The target was the C-terminal domain of TonB from Neisseria meningitidis serogroup C: KGNPLRANGSIPRPAYPTLSMENDEQGTVVLSVLVSPGGHVESVKIVKSSGFSRLDNAARKAAQNGHFQANAWTEFKVPVKFELN

The starting binder was an antibody Fv: VH: EVQLLESGGGLVQPGGSLRLSCAASGFTFSSYGMSWVRQAPGKGLEWVSSIYRFRGAIYYADSVKGRFTISRDNSKNTLYLQMNSLRAEDTAVYYCARNAVFRRGKKPEGEVWGQGTTVTVSS VL: QAVLTQPASLSASPGASASLTCTLRSGINVGDNDIYWYQQKPGSPPQYLLRYFSDSYKQQGSGVPSRFSGSKDASANAGILLISGLQSEDEADYYCMIVDDDSHVFGGGTKLTVL

Here is the predicted structure of the unmutated complex.
């Protein structure tokens, strides 16, 4: 179960990949989300990998569908934590 | 010694049903995801279905959705595949496989495959 | 469009190396996927050879000789199975597989002939 952290907006909670759950993969991805004026997501880059590409990709996909408030070109740093309970 | 032994194959008419079993031994059955993979005569490998360890998640190939049901009985160390509404294109050898597991800090474990059981769907 | 593409056949001489490719379709990045490899000899079930994600996250199947190894070619978006020091018993069909959105997807297989 991924638990996204928010800045000046939100991203949908990323789906926890099944293979990641099977292999006990956990960690935090730090994303750089570039937002255009008007709040549209222009790009998503991984600044800090969780150590697992499957988790990194899940976080990136969720951020593409995020909702941000910006009146200028803005970079948001978004940490996304994946933990198994 | 890890072993997987499939059974329940046979000759069946189109529209019929069969239930395959896979008896597992030599490992803690409930701790592993399991899969069915089939191979039609002279053809390559085709994944059919998997049941995972974590929360028992189940997935099917599009070609079998709605017709096949994967299940497991951990008390009997047995994986099952219920096959309904069988078609000629379901003719294949069906293999049971224990999924690989790669957990950090633990010995990596590769896949293990059974010998297969043959299903023939013919009029 | 096939998810995984393998050449139908490949020939190589004993003692040489064979490089078997498994190309992922556009939209699926080889760098994001474990590539599983299997060997199948006529009349026998497939045998798991190895899994490759990266040099630091890979696994050789039990009893599989070290002359079998995995790698990736990022520019070609392909997984690679390298078989060095080819022996006649390496003549077999070879399959690759990935798990794509929780579906297991096999390539069509490559028949390796050693002559």
């Amino acid at each position: 179960k991924g638990n996204p952290l928010r800045a000046n907006g939100s991203i949908p909670r990323p789906a926890y990949p099944t293979l990641s759950m099977e292999n006990d993969e956990q960690g935090t991805v730090v994303l750089s989300v570039l937002v255009s004026p008007g709040g549209h997501v222009e790009s998503v880059k991984i600044v800090k990998s969780s150590g697992f590409s499957r988790l990194d990709n899940a976080a990136r996909k969720a951020a593409q569908n995020g909702h941000f408030q910006a009146n200028a070109w803005t970079e948001f740093k978004v940490p996304v934590k994946f933990e198994l309970n | 010694e890890v072993q997987l032994l499939e059974s329940g194959g046979g000759l069946v008419q189109p529209g019929g049903s069969l239930r395959l079993s896979c008896a597992a031994s030599g490992f803690t059955f409930s701790s592993y995801g399991m899969s069915w993979v089939r191979q039609a005569p002279g053809k390559g490998l085709e994944w059919v279905s998997s049941i995972y360890r974590f929360r028992g998640a189940i997935y099917y190939a599009d070609s079998v959705k709605g017709r096949f049901t994967i299940s497991r009985d951990n008390s009997k160390n047995t994986l099952y595949l219920q096959m309904n509404s069988l078609r000629a294109e379901d003719t294949a050898v069906y293999y049971c496989a224990r999924n690989a597991v790669f957990r950090r800090g633990k010995k990596p474990e590769g896949e293990v495959w059974g010998q297969g059981t043959t299903v023939t769907v013919s009029s | 469009q096939a998810v995984l593409t393998q050449p139908a056949s490949l020939s190589a001489s004993p003692g040489a190396s064979a490089s078997l490719t498994c190309t992922l379709r556009s939209g699926i990045n080889v760098g994001d996927n474990d590539i599983y490899w299997y060997q199948q000899k006529p009349g026998s079930p497939p045998q798991y050879l190895l899994r490759y994600f990266s040099d630091s996250y890979k696994q050789q199947g039990s009893g599989v000789p070290s002359r079998f190894s995995g790698s990736k070619d990022a520019s070609a978006n392909a997984g690679i199975l390298l078989i060095s020091g080819l022996q006649s018993e390496d003549e077999a069909d070879y399959y690759c597989m990935i798990v794509d959105d929780d579906s297991h997807v096999f390539g069509g297989g490559t028949k390796l002939t050693v002559l």

The site comprised two largely helical stretches of TonB. One ran from Pro17 to Glu25, with nonpolar surface at Leu19 and Met21 followed by the acidic Glu22, Asp24 and Glu25. The other, from Phe52 to Lys61, carried the basic Arg54, Arg60 and Lys61.

Antibody residues are marked HC (heavy chain) or LC (light chain) and numbered sequentially along each chain; unmarked residues belong to TonB. All structures and effects were computed, and none was measured in a laboratory. Each variant was built on and compared with the reference, the best design up to that point.

## Variant 1

HC Arg103Tyr replaced an arginine that lay against Asn23 and formed a salt bridge with Asp24, while LC Asp102Val replaced a hydrogen-bond partner of Thr18. The pair was predicted to be neutral, and the starting design remained the reference. The tyrosine kept only the Asn23 contact, the valine grazed Thr18, and HC Arg53 lost its salt bridges to Glu22 and Asp24. These charge pairs apparently added little net benefit.

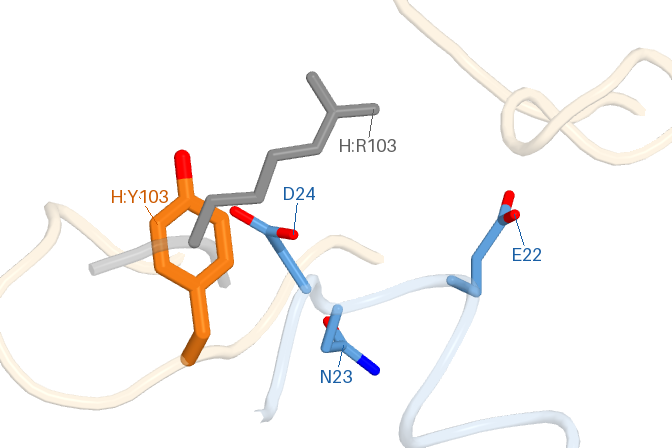
HC Arg103Tyr beside Glu22, Asn23 and Asp24, with the old side chain in gray, the new one in orange and TonB residues in blue. These views use one predicted model apiece and draw its polar contacts as dashes; the text follows the consensus of the predictions, so the two can differ.

## Variant 2

HC Phe54Val and LC Phe53Asn removed two aromatic rings, the first resting on Met21 and Leu84, the second on Ser53. The combination was computed to be favorable and became the reference. The valine sat against Met21 and Glu22, its backbone hydrogen-bonded to Glu22, and the asparagine hydrogen-bonded to Ser53. LC Asp32 also gained a salt bridge with Arg60. A smaller side chain may have let the HC loop settle closer, and an amide plausibly suited the serine hydroxyl, but neither mutation was tested alone.

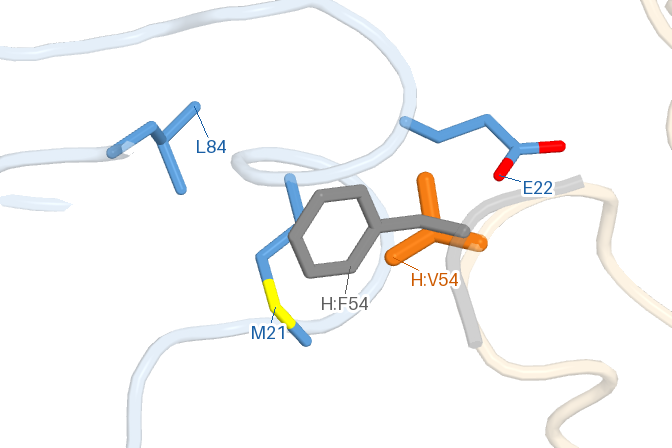
HC Phe54Val with Met21, Glu22 and Leu84.

## Variant 3

HC Arg104Ser changed a residue lying on Phe52, and LC Asp32Gln one that touched Asn57 and paired with Arg60. These mutations were predicted to be tolerated, without gain, and were not kept. Both new side chains only skimmed TonB, but HC Arg53 regained its salt bridge with Asp24, perhaps in compensation.

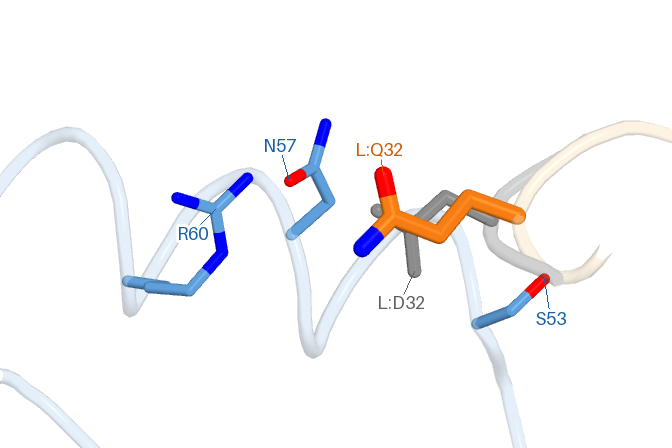
LC Asp32Gln with Ser53, Asn57 and Arg60.

## Variant 4

HC Val54Ile and HC Arg55Lys altered neighbors that both contacted Met21, the valine also touching Glu22. By the model, this variant was less likely to bind, and it was dropped. The isoleucine kept the backbone hydrogen bond to Glu22 but no longer packed against it, and the lysine made no lasting contact. LC bonds to Ser53 and Arg60 also disappeared, suggesting that even conservative changes here could alter how the whole Fv sat.

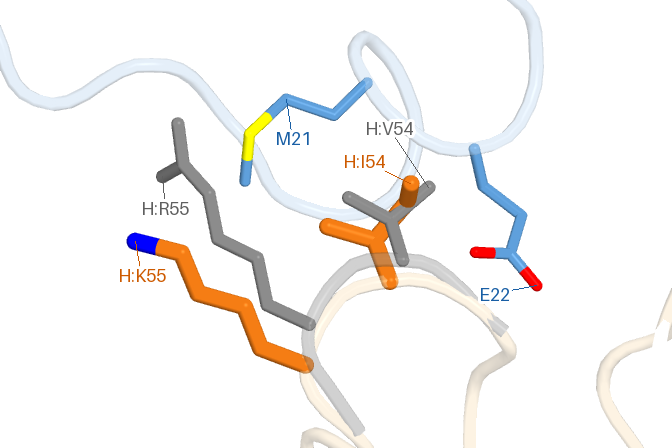
HC Val54Ile and HC Arg55Lys with Met21 and Glu22.

## Variant 5

HC Tyr32Arg, at a position without steady contact, was combined with LC Asp32Ser, at the partner of Arg60, and LC Tyr57Phe, at a ring that touched Phe52 and hydrogen-bonded to Glu25. The predicted effect was neutral, so the reference stood. The serine touched Asn57 and the phenylalanine Phe52, but both polar links were gone. Restored bonds from HC Arg53 to Asp24 and from LC Asp102 to Thr18 may have offset the loss.

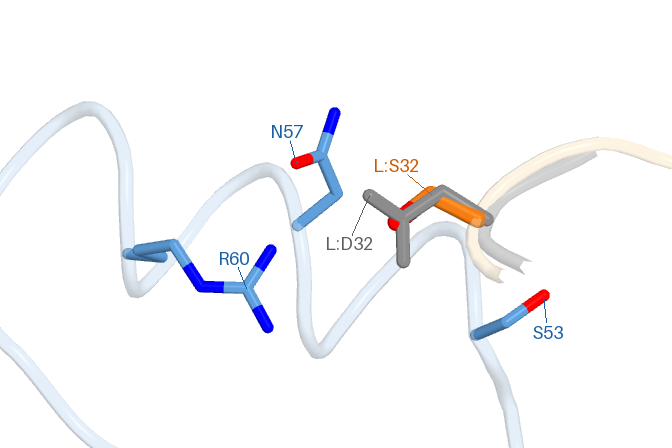
LC Asp32Ser with Ser53, Asn57 and Arg60.

## Variant 6

HC Arg53Lys and HC Val54Lys replaced two residues hydrogen-bonded to Glu22, the valine also meeting Met21. The result was expected to be a weaker binder and was set aside. Most contacts survived, but HC Lys53 lacked the arginine's hydrogen bond to the Glu22 backbone. Hydrogen-bond geometry may have mattered more than extra positive charge near this acidic stretch.

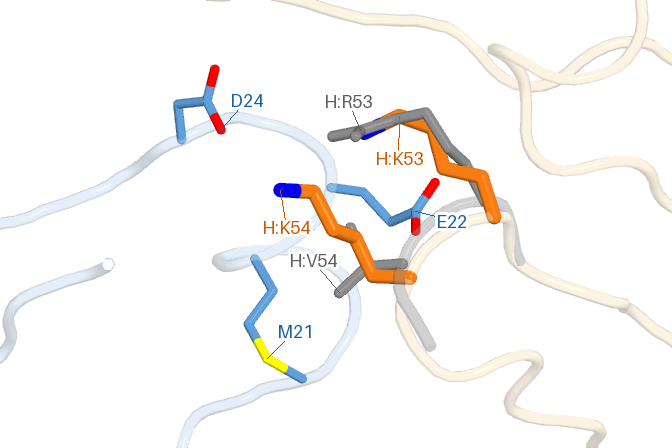
HC Arg53Lys and HC Val54Lys with Met21, Glu22 and Asp24.

## Variant 7

HC Ala57Tyr enlarged a residue that scarcely reached Thr18, and LC Asp34Glu lengthened the salt-bridge partner of Arg54. Together they were predicted to be beneficial, and both were carried forward. The tyrosine lay across Thr18 and Met21, while the glutamate preserved the salt bridge. The ring's added packing was the likelier cause, although the longer acid could also have helped.

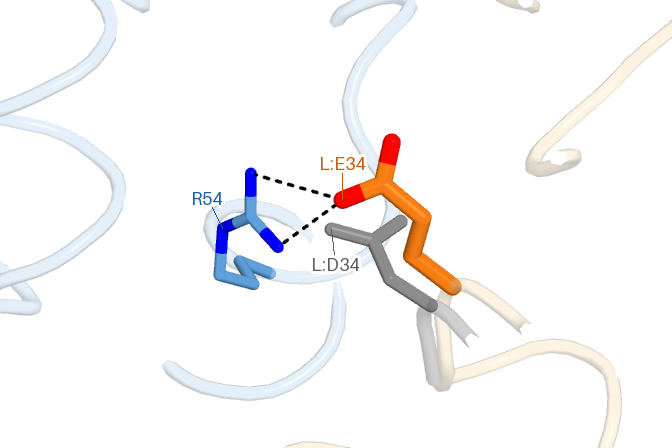
LC Asp34Glu with Arg54.

## Variant 8

LC Asn33Tyr changed a residue that brushed Ser53, while LC Ser103Leu and LC His104Tyr changed residues with no stable contact. The set was predicted to be neutral and was not adopted. LC Tyr33 only grazed TonB, and the other two stayed clear. HC Arg103 gained a salt bridge to Asp24 as HC Arg104 lost a backbone hydrogen bond to it, possibly an even exchange.

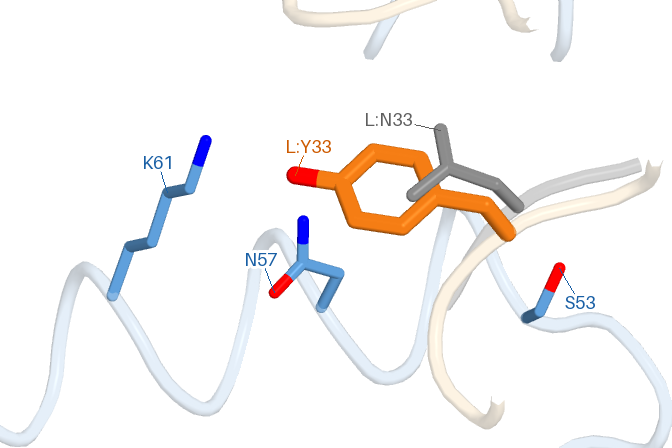
LC Asn33Tyr with Ser53, Asn57 and Lys61.

## Variant 9

LC Asp32His and LC Asp101Trp removed the acids paired with Arg60 and Lys61, respectively. The exchange was predicted to be tolerated but no better, leaving the reference unchanged. The histidine hydrogen-bonded to Asn57 and leaned on Arg60, and the tryptophan rested on Asn57 and Lys61. Ring contacts seemed able to stand in for these salt bridges.

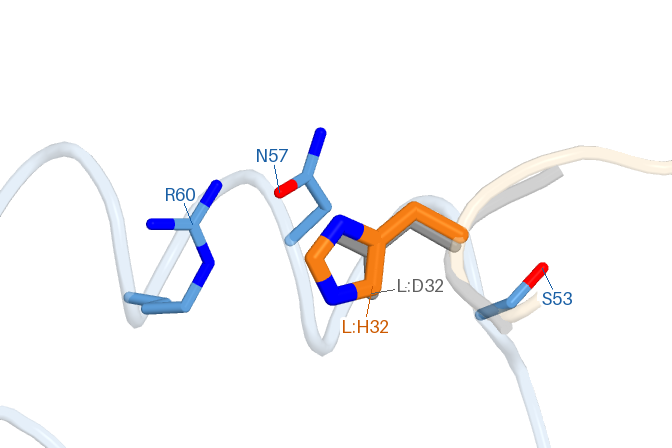
LC Asp32His with Ser53, Asn57 and Arg60.

## Variant 10

HC Tyr32Arg, HC Val101Tyr and LC Asp32Asn replaced residues that, in turn, brushed Glu22, packed against Asn23 and paired with Arg60. Computed to be unfavorable, the variant was discarded. The arginine made no steady contact, the tyrosine hardly met Asn23, and the asparagine kept only Asn57. HC Gly33, HC Arg53 and HC Val54 all lost hydrogen bonds to Glu22, probably outweighing a regained salt bridge between HC Arg53 and that residue.

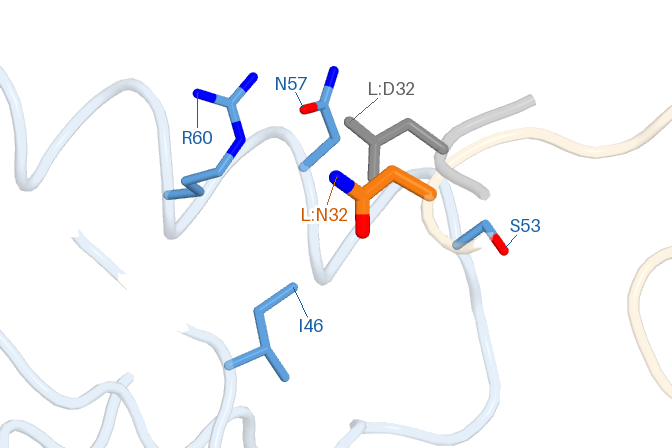
LC Asp32Asn with Ile46, Ser53, Asn57 and Arg60.

## Variant 11

LC Asn33Tyr and LC Ser103Leu, at positions with little or no contact, were joined by LC Tyr57Asn, which removed the ring touching Glu25 and Phe52. This combination was predicted to be advantageous and became the reference. None of the new side chains engaged TonB firmly. Instead, LC Asp100 gained a salt bridge with Lys61, LC Asp102 bonded to the Thr18 backbone, and LC Arg51 no longer lay near the like-charged Arg54. The benefit was probably indirect. Comparison with variant 8 pointed toward LC Tyr57Asn, although LC His104Tyr could have masked a gain there.

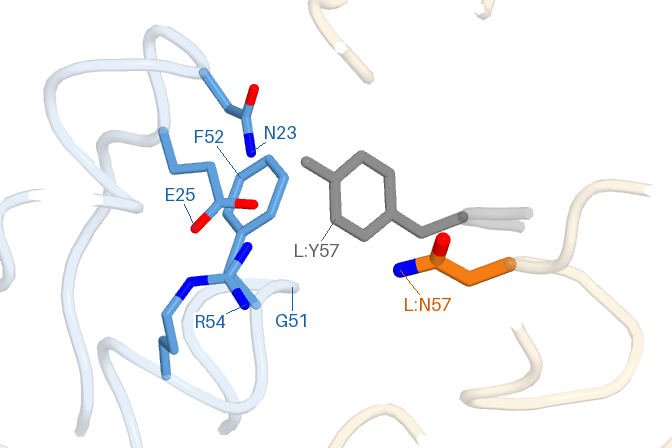
LC Tyr57Asn with Asn23, Glu25, Phe52 and Arg54.

## Variant 12

HC Gly33His altered a residue whose backbone bonded to Glu22, and HC Tyr59His a hydrogen-bond partner of Thr18. LC Asp102Asn neutralized an acid that now touched Pro17 and bonded to Thr18 and the Leu19 backbone. The mutations were predicted to be severely damaging and were rejected. The antibody could not be placed reliably, so no contacts could explain the result. Crowding at the former glycine and weaker bonding around Thr18 were both plausible.

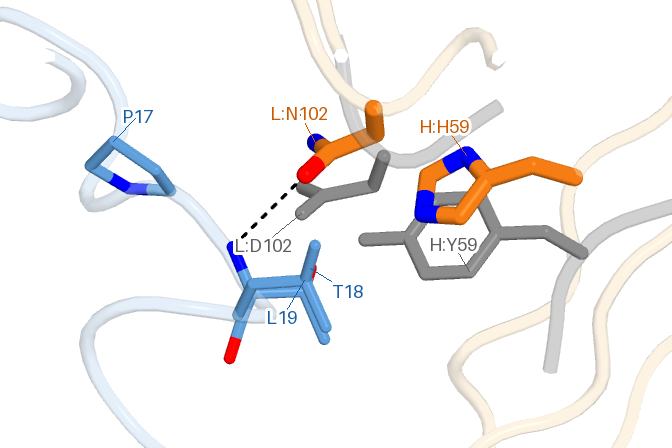
LC Asp102Asn and HC Tyr59His with Pro17, Thr18 and Leu19.

## Variant 13

HC Tyr57Ser removed the ring on Thr18 and Met21, and HC Arg103His replaced a side chain lying along Asn23 and Asp24. The pair was predicted to be deleterious, and the reference was retained. The histidine kept both contacts and hydrogen-bonded to Asp24, whereas the serine left Met21 and scarcely reached Thr18. Lost aromatic packing was the likely cost, consistent with variant 7.

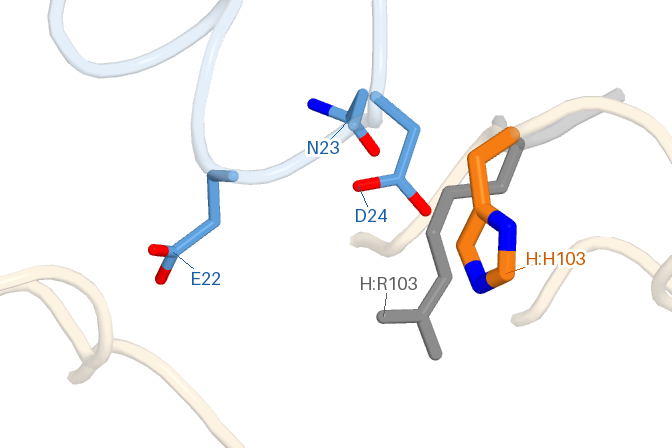
HC Arg103His with Glu22, Asn23 and Asp24.

## Variant 14

HC Val54Tyr changed the residue against Met21 and Glu22, LC Gly31Leu one that grazed Ser53, and LC Asp102His the acid bonded to Thr18 and Leu19. This variant was far less likely to bind, by the model, and was not kept. The antibody shifted, with the tyrosine reaching from Met21 to Asp24, Leu84 and Asn85. The leucine found no partner, the histidine only brushed Thr18, and HC Arg53 lost its hydrogen bonds to Glu22. Added bulk, the missing acid, or both may have displaced the Fv.

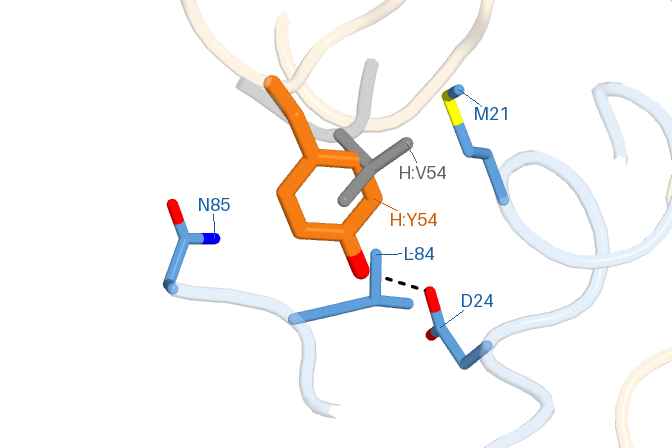
HC Val54Tyr with Met21, Asp24, Leu84 and Asn85, the old binder superimposed on the new pose.

## What the predictions favored

The best design overall was variant 11: VH: EVQLLESGGGLVQPGGSLRLSCAASGFTFSSYGMSWVRQAPGKGLEWVSSIYRVRGYIYYADSVKGRFTISRDNSKNTLYLQMNSLRAEDTAVYYCARNAVFRRGKKPEGEVWGQGTTVTVSS VL: QAVLTQPASLSASPGASASLTCTLRSGINVGDYEIYWYQQKPGSPPQYLLRYNSDSNKQQGSGVPSRFSGSKDASANAGILLISGLQSEDEADYYCMIVDDDLHVFGGGTKLTVL

It carried HC Phe54Val and HC Ala57Tyr, together with LC Asn33Tyr, LC Asp34Glu, LC Phe53Asn, LC Tyr57Asn and LC Ser103Leu. It was expected to be a much stronger binder than the starting Fv, although its interface was modelled with only moderate confidence.

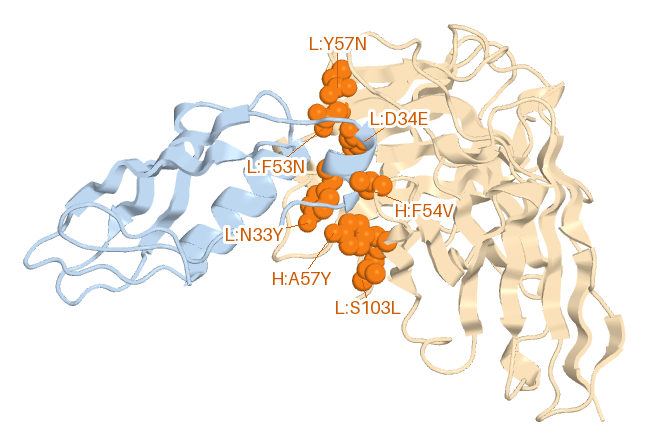
The final complex, with TonB in pale blue, the antibody in pale orange and the side chains that differ from the start as orange spheres.

Because mutations came in groups, preferences at single positions remained inferences. Along Pro17 to Glu25, the predictions favored close fit and hydrogen bonding. HC Gly33, HC Arg53 and a compact valine at HC 54 held Glu22, while tyrosines at HC 52, HC 57 and HC 59 together covered Thr18, Leu19 and Met21. HC Phe102 and HC Arg103 met Asn23. An aspartate at LC 102 suited Thr18 and the adjoining backbone: it was replaceable at the start, but both of the largest predicted losses included its removal after its contacts had grown.

Along Phe52 to Lys61, the favored design offered a small polar residue at LC 53 for Ser53, an acid at LC 34 for Arg54, and acids at LC 32, LC 100 and LC 101 for Arg60 and Lys61, though those at LC 32 and LC 101 could be exchanged. The predictions weighed against side chains larger than valine at HC 54, a small residue at HC 57, and combinations that disturbed the backbone hydrogen bonds around Thr18 and Glu22.